# Reading a Minibinder Interface on DnaJ

The surface this binder covers on the molecular chaperone DnaJ from Luteibacter rhizovicinus is a helix with exposed nonpolar side chains, next to a loop that mixes charged and nonpolar ones. The binder has 63 residues in two helices.

Target sequence: MLNAKNCRFDIGSGGIPDIVATDVAAALGMVAAGIGREVLCRVWWPDGAKLSKDQLNDMVDALMRDEWAKREASMLDGLLAIATRGSRGQGAYATAHANRWPRLVITERGLTTLAEGYGKVRTAVLNELASAGLCPYCAGRGMTANTMGVYKTCAECTGAGHLRLSDRGRAELAGFSWKTYREGWATVYDWTFQRCTDDLHQAERQFQHALT

Starting binder: SRQAERLRRALRLIRRYKRLEAWAERERARARGKRDRREAEIEISRAFQRWWERVEDFVEWVQ

The two are predicted to dock like this:
């Protein structure tokens, strides 16, 4: 996926055109700053990265904090439902309560545990997108070449360029026990991964457009 | 009436939440450096945790 979309080539019968470093640099200059651009650079052009590791981490942390805040705020709608409808409103409240993420816990003891949990998710999501989730058979390109230099779609990832980690693989990547991951952090990981993937797909589209 | 009391209590909780949001935004804006931002988030989280305890009290009271 990443490679096939990032590096669109005019693929003829016999080969794939080379992309040179100056073409990549020019195209990356046309991509809007953000998480997607920085992940794209980490995969294909590390020297093109504009954000420090801490800046990228802060951006992803802000996404998770904002989503956490939205889920907490949806409880206000649930409170109003109970207030106006009594028992008929308890379903809306229960749904909002069940959709809550782990709290950004505020005691020194709890903050360390929960703050570390969100940091583990952030670090693992970025790692999966930029490294651990890249198809190892095509190195993220989505295509392979035979000994004659003929390119074909990578059979292992079917052109996607990545292989989604299993939930157990994600737990291991983030450094959670399986129980901890399954019980509280899988939904945070799933959302954050999809949200960053959306940014990455936007950056890929901008990059491809700049190459053409 | 009971419905009126439920509404009054829920609106009080919602107003407190909105004040906490505004206060939290100001605390984040004042924070300088990584350590100061961390301390602000701890304080903000404690305030919202106390608010959630009042929400749980309210839901229990409604039952």
């Amino acid at each position: 996926m990443l490679n096939a979309k990032n590096c669109r080539f005019d693929i003829g019968s016999g080969g794939i055109p080379d992309i040179v470093a100056t073409d990549v640099a020019a195209a990356l200059g046309m991509v809007a700053a953000g998480i997607g651009r920085e992940v794209l650079c980490r995969v294909w052009w590390p020297d093109g990265a504009k954000l420090s590791k801490d800046q990228l981490n802060d951006m992803v942390d802000a996404l998770m904090r904002d989503e956490w805040a939205k889920r907490e705020a949806s409880m206000l709608d649930g409170l109003l439902a109970i207030a106006t409808r009594g028992s008929r409103g308890q379903g809306a409240y229960a749904t909002a309560h069940a959709n809550r993420w782990p709290r950004l816990v505020i005691t020194e003891r709890g903050l360390t545990t929960l703050a570390e949990g969100y940091g583990k998710v952030r670090t693992a999501v970025l790692n999966e997108l930029a490294s651990a989730g890249l198809c190892p058979y095509c190195a993220g390109r989505g295509m392979t070449a035979n000994t004659m230099g003929v390119y074909k779609t990578c059979a292992e990832c079917t052109g996607a360029g990545h292989l989604r980690l299993s939930d157990r693989g994600r737990a291991e990547l983030a450094g959670f026990s399986w129980k901890t991951y399954r019980e509280g952090w899988a939904t945070v990981y799933d959302w954050t991964f999809q949200r960053c993937t959306d940014d990455l797909h936007q950056a890929e589209r901008q990059f491809q457009h700049a190459l053409t | 009436s009971r419905q009126a009391e439920r509404l009054r209590r829920a609106l009080r909780l919602i107003r407190r939440y909105k004040r906490l949001e505004a206060w939290a935004e100001r605390e984040r804006a004042r924070a300088r450096g990584k350590r100061d931002r961390r301390e602000a988030e701890i304080e903000i989280s404690r305030a919202f945790q106390r608010w959630w305890e009042r929400v749980e009290d309210f839901v229990e009271w409604v039952q």

All structures and binding outcomes here are computed predictions, and none has been measured. Each trial is compared with the reference, the best design so far. Target residues are always marked as such, and the rest are the binder's.

## The first helix

Q: How does binding shift with leucine in place of Gln3, proline in place of Leu7, phenylalanine in place of Leu11 and methionine in place of Arg28? Gln3 hydrogen-bonds to the backbone of target Thr84, both leucines graze target Leu80, and Arg28 lies against the like-charged target Arg65.

A: Predicted binding hardly shifts. The binder repositions, Phe11 meets target Leu80, Pro7 grazes target Ala83, and Leu3 and Met28 make no lasting contact. Gains and losses may cancel.

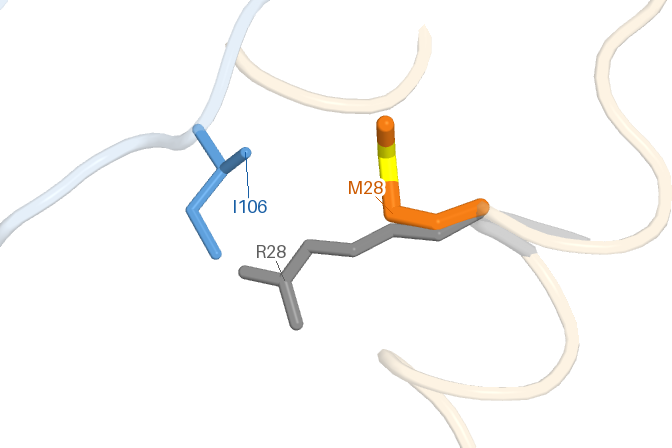
Methionine in place of Arg28 near target Ile106, with the old binder laid onto the new pose, the old side chain gray, the new orange and target residues blue. Dashes in these pictures mark polar contacts in a single prediction; the discussion ignores those that don't recur across predictions.

Q: Do valine in place of Leu11 and methionine in place of Leu13 improve recognition? Leu11 brushes target Leu80, and Leu13 rests on target Leu79.

A: No, modelled recognition is essentially unaffected. Met13 keeps the contact with target Leu79, and Val11 loses one that is probably too light to matter.

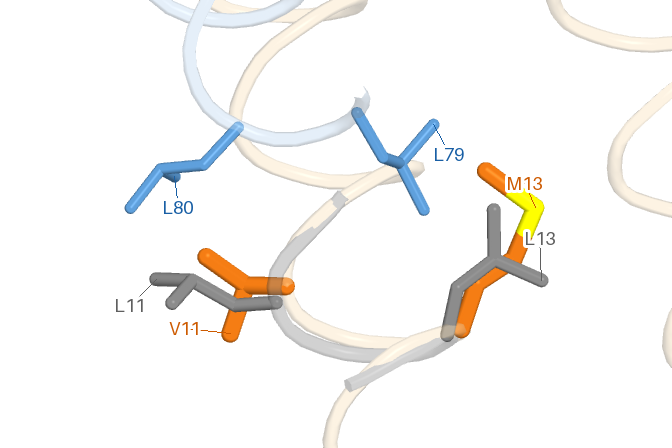
Methionine in place of Leu13 and valine in place of Leu11, with target Leu79 and Leu80.

## Both helices and their partners

Q: Do alanine in place of Arg37 and glutamate in place of Gln49 help or hurt? On the second helix, Arg37 just reaches target Asp58, and Gln49 skims target Arg103 and Val105.

A: Neither, by prediction. Glu49 settles against target Arg103 while Trp52 loses that contact, perhaps an even trade.

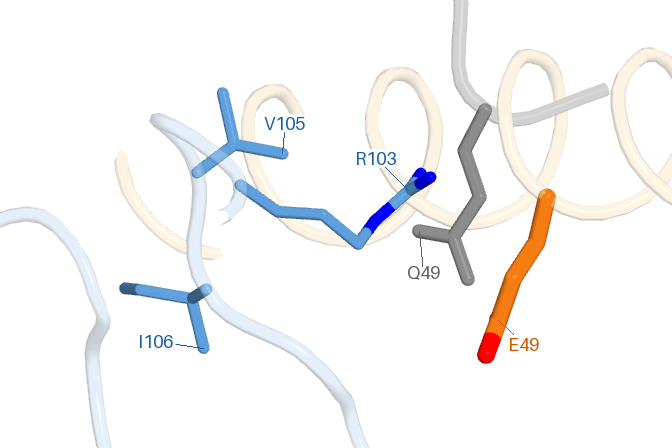
Glutamate in place of Gln49, with target Arg103, Val105 and Ile106.

Q: Would threonine in place of Ile14 and glutamate in place of Arg38 hurt the binder's grip? Ile14 lies across target Leu76 and Leu80, while Arg38 grazes target Leu111.

A: Yes, they are predicted to weaken it. Thr14 keeps only target Leu76, and Glu38 has no stable partner. Poorer cover of the leucines may contribute, though neither substitution is tested alone.

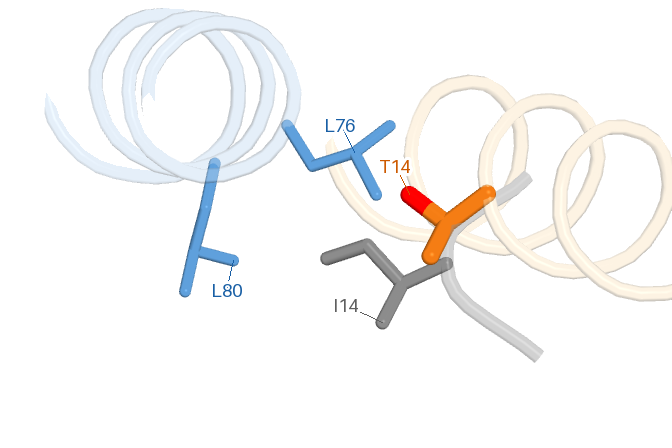
Threonine in place of Ile14, with target Leu76 and Leu80.

Q: How does binding shift with lysine in place of Arg6 and glutamate in place of Tyr17? Arg6 hydrogen-bonds to the backbone of target Ile82 and Ala83, and Tyr17 leans on target Ala73 and Leu76.

A: Predicted binding shifts sharply downward, and the binder cannot be placed reliably. Lysine offers fewer hydrogen bonds than arginine, and glutamate brings charge to a nonpolar patch, so either could be responsible.

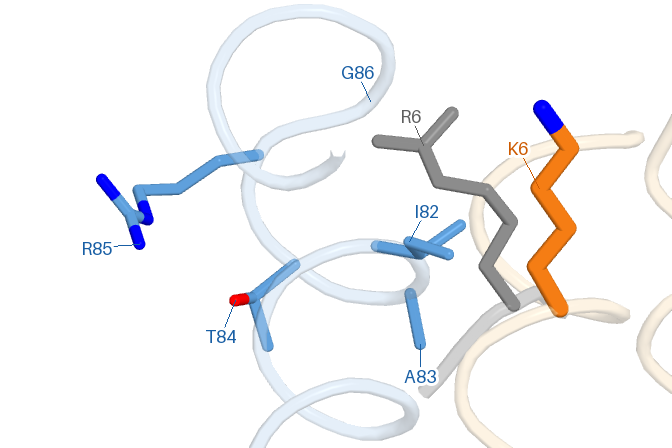
Lysine in place of Arg6, with target Ile82 through Gly86.

Q: Is recognition improved by lysine in place of Ile14, which covers target Leu76 and Leu80, and aspartate in place of Glu41, which skims target Arg65?

A: No, computed recognition stays about level. The binder shifts, Lys14 only brushes those leucines, and Asp41 grazes target Thr113 and Ala115. Phe48 replaces Trp52 against target Arg103, possibly compensating. Isoleucine seems not to be essential at position 14.

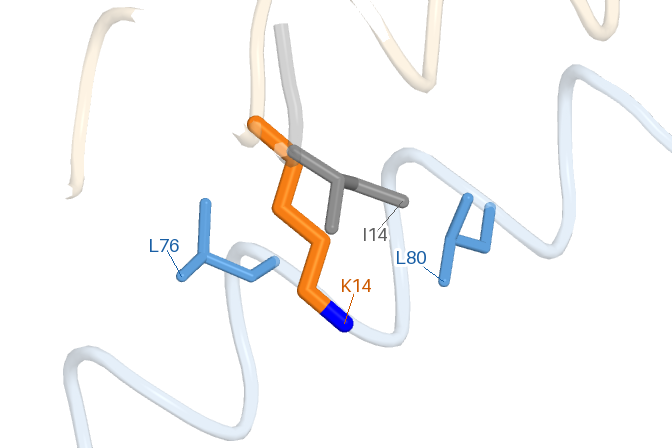
Lysine in place of Ile14, with target Leu76 and Leu80.

Q: Do methionine in place of Ile42 and valine in place of Trp51 help or hurt? Ile42 sits against target Ile106 and Leu111, and Trp51 against target Leu76 and Leu79.

A: Neither, in the model. Met42 retains target Ile106, Val51 has no lasting contact, Gln3 loses its hydrogen bond, and Ile14 leaves target Leu80. The contacts do not explain why these losses cost so little.

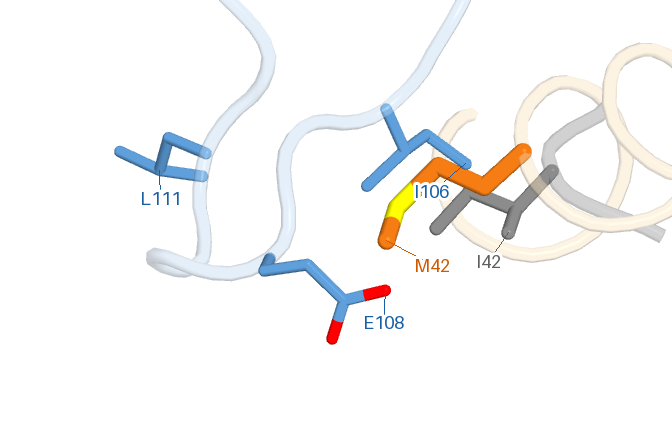
Methionine in place of Ile42, with target Ile106, Glu108 and Leu111.

## The end of the target helix

Q: Would phenylalanine in place of Gln3, glutamine in place of Arg6, aspartate in place of Leu11 and arginine in place of Tyr17 hurt the grip? Gln3 and Arg6 bond to backbone at the target helix's end, Leu11 brushes target Leu80, and Tyr17 covers target Ala73 and Leu76.

A: Yes, predicted binding is much weaker, and no dependable pose emerges. Positions 6 and 17 are again suspects, as is a new charge beside target Leu80.

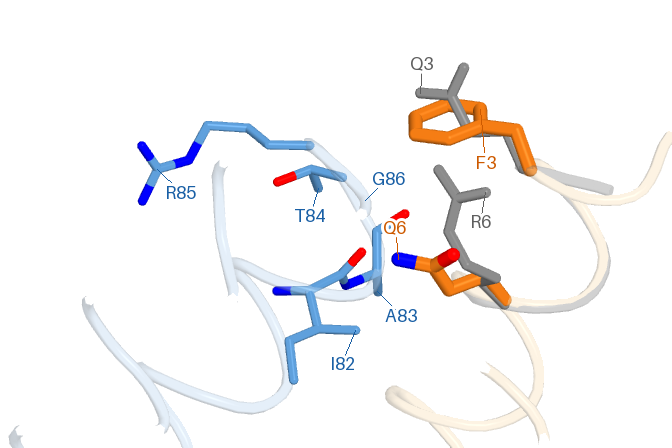
Glutamine in place of Arg6 and phenylalanine in place of Gln3, laid onto the earlier pose beside target Ile82 through Gly86.

Q: How does binding shift with glutamate in place of Arg6, tyrosine in place of Glu41, and tryptophan in place of both Gln49 and Val62? Arg6 and Val62 meet target Ile82, while Glu41 skims target Arg65, and Gln49 target Arg103 and Val105.

A: It shifts far downward in the prediction, leaving the pose uncertain. Glutamate cannot donate arginine's hydrogen bonds, and the added rings may crowd the interface.

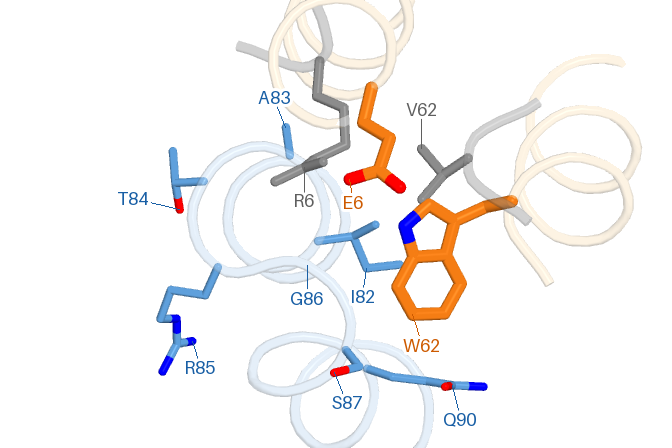
Tryptophan in place of Val62 and glutamate in place of Arg6, with target Ile82 through Ser87 and Gln90.

## Where the target's helix meets its loop

Q: Does recognition improve with tyrosine in place of Ala10, tryptophan in place of Arg38, and leucine in place of both Arg46 and Val55? Ala10 grazes target Leu79 and Ala83, and Arg38 target Leu111. Arg46 bonds to the backbone of target Ile106, and Val55 rests on target Leu79.

A: No, predicted recognition worsens. Larger side chains may not fit around target Leu79, but without a trustworthy pose this is a guess.

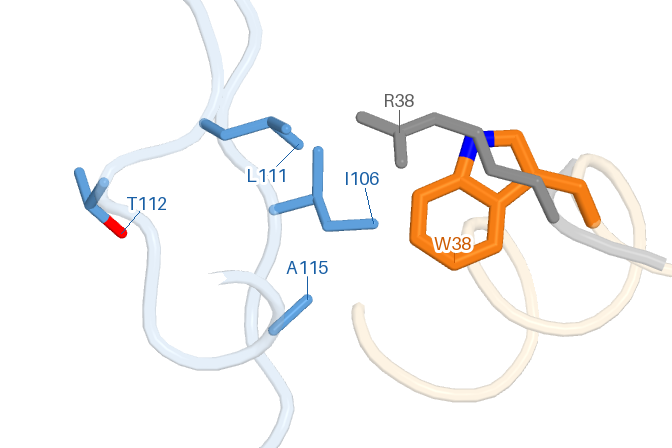
Tryptophan in place of Arg38, with target Ile106, Leu111, Thr112 and Ala115.

Q: Do serine in place of Trp51 and lysine in place of Trp52 help or hurt? Trp51 covers target Leu76 and Leu79, and Trp52 lies against target Met75, Arg100 and Arg103.

A: They hurt predicted binding badly, and the model settles on no clear placement. Since valine is tolerated at position 51, repulsion between Lys52 and the target arginines is plausible, though polar Ser51 may also contribute.

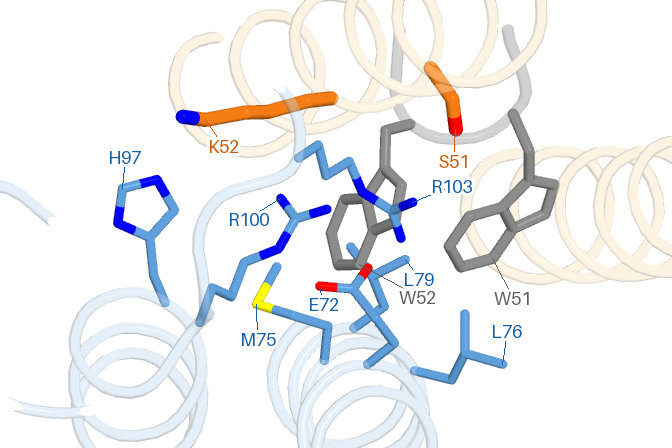
Lysine in place of Trp52 and serine in place of Trp51, with target Met75, Leu76, Leu79, Arg100 and Arg103.

Q: Would alanine in place of Arg37 and aspartate in place of Trp52 hurt the grip? Arg37 just reaches target Asp58, and Trp52 contacts target Met75, Arg100 and Arg103.

A: No, the predicted grip improves greatly, and this design becomes the reference. Asp52 forms a salt bridge with target Arg100, while target Arg103 gains a hydrogen bond with Tyr17 and contact with Phe48. Ala37 has no stable partner and also appears in an earlier neutral trial, so Asp52 is the likelier cause, although it is never tested alone.

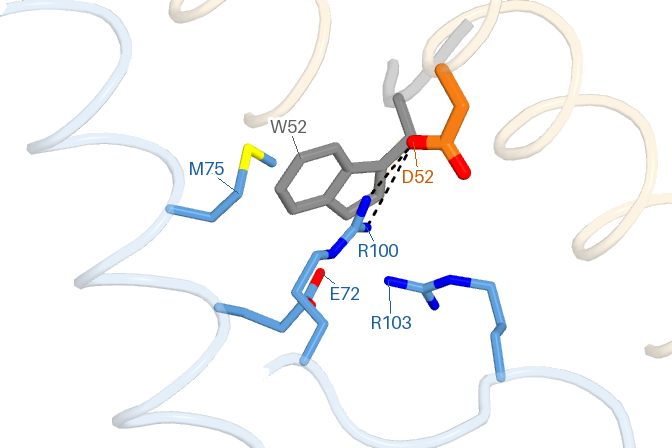
Aspartate in place of Trp52, with target Glu72, Met75, Arg100 and Arg103.

## The ends of the second helix

Q: How does binding shift with valine in place of Arg38, glutamate in place of Arg46, and alanine in place of both Val55 and Val62? In this reference, Arg38 bonds to the backbone of target Leu111 and pairs with target Glu116, while Arg46 has no lasting contact. Val55 meets target Leu79 and Tyr93, and Val62 target Ile82 and Gly86.

A: Predicted binding shifts upward, and all four substitutions join the reference. Val38 grazes target Ile106, Ala62 brushes target Ile82 and Gln90, and Glu46 and Ala55 lack steady partners. Elsewhere, Leu13 gains target Leu79, and the Val59 backbone bonds to target Gln90. Smaller side chains may let the binder seat better, though the contacts explain this poorly.

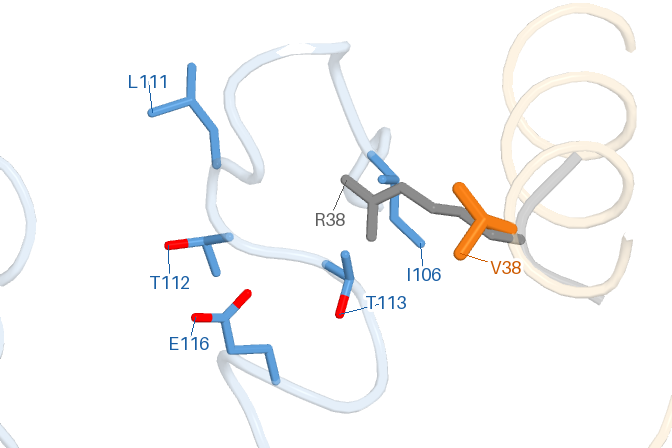
Valine in place of Arg38, with target Ile106, Leu111 and Glu116.

Q: Do arginine in place of Leu11 and proline in place of Ala62 improve recognition? Leu11 lightly meets target Leu80, and Ala62 target Ile82 and Gln90.

A: No, modelled recognition is far worse, with no reliable pose. Proline may distort the helix end near Val59, or arginine may suit target Leu80 poorly.

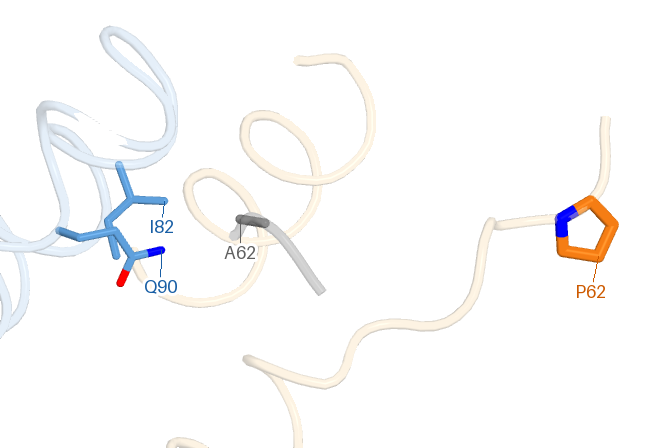
Proline in place of Ala62, laid onto the earlier pose beside target Ile82 and Gln90.

Q: Do isoleucine in place of Val38 and tyrosine in place of Ile42 help or hurt? Val38 skims target Ile106, and Ile42 now only grazes target Val105.

A: They help predicted binding, and both enter the reference. Ile38 nestles against target Leu111 and Thr112, Tyr42 also meets target Leu111, and Glu41 gains target Leu114. The larger side chains probably fill space along the loop.

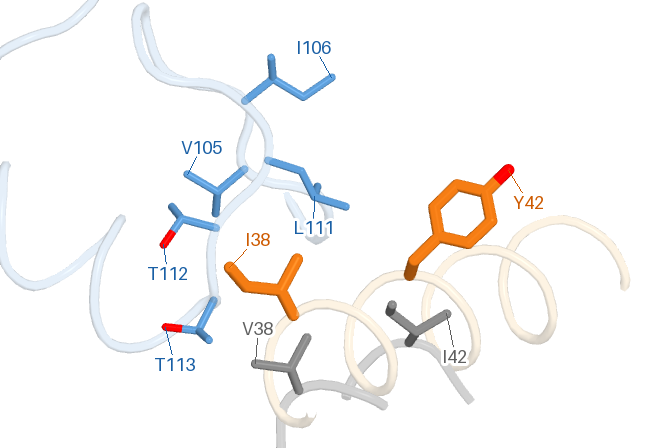
Isoleucine in place of Val38 and tyrosine in place of Ile42, with target Val105, Ile106, Leu111 and Thr112.

## The middle of the interface

Q: Would lysine in place of Tyr17 and aspartate in place of Phe48 hurt the grip? Tyr17 hydrogen-bonds to target Glu72 and Arg103 and lies on target Met75 and Leu76. Phe48 rests against target Arg103.

A: Yes, expected binding weakens greatly, so the reference stands. The binder adopts a different pose, where Lys17 touches target Leu76 and forms a salt bridge with target Asp77, while Asp48 finds no steady partner. That bridge apparently cannot replace the packing of the two rings.

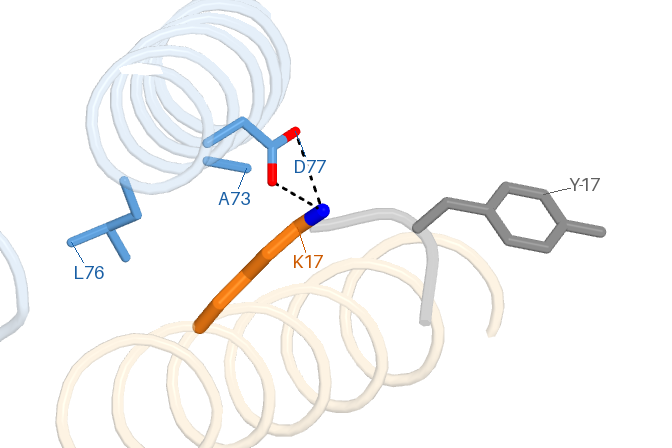
Lysine in place of Tyr17, with target Ala73, Leu76 and Asp77 and the old binder laid onto the new pose.

## The whole interface

The best design carries Ala37, Ile38, Tyr42, Glu46, Asp52, Ala55 and Ala62. It is predicted to bind far better than the start, through a confidently modelled interface.

Final binder: SRQAERLRRALRLIRRYKRLEAWAERERARARGKRDAIEAEYEISEAFQRWDERAEDFVEWAQ

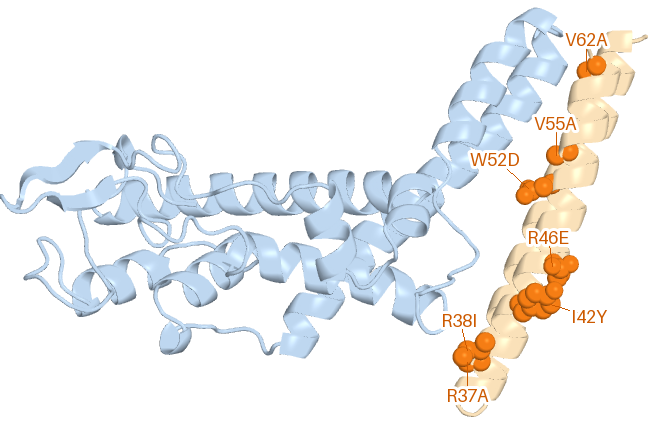
The final complex, with the target pale blue, the binder pale orange and side chains that differ from the start as orange spheres.

What does this target want? The predictions favor nonpolar cover for target Leu76, Leu79, Leu80 and Ile82, supplied by Leu13, Ile14, Trp51, Phe58 and Val59, with some latitude at positions 13, 14 and 51. They favor keeping Arg6 as a hydrogen-bond donor to the target helix's end, and the rings of Tyr17 and Phe48 beside target Arg103. Every trial replacing one of those three fares far worse, though always alongside other substitutions.

Along the target loop, the predictions favor an acidic residue at 52 facing target Arg100, with isoleucine at 38 and tyrosine at 42 around target Leu111. Small side chains suffice at 55 and 62. On the evidence of combined substitutions, they disfavor charge at 11 or 17, a positive residue at 52, added bulk at 10 and 55, and proline or tryptophan at 62.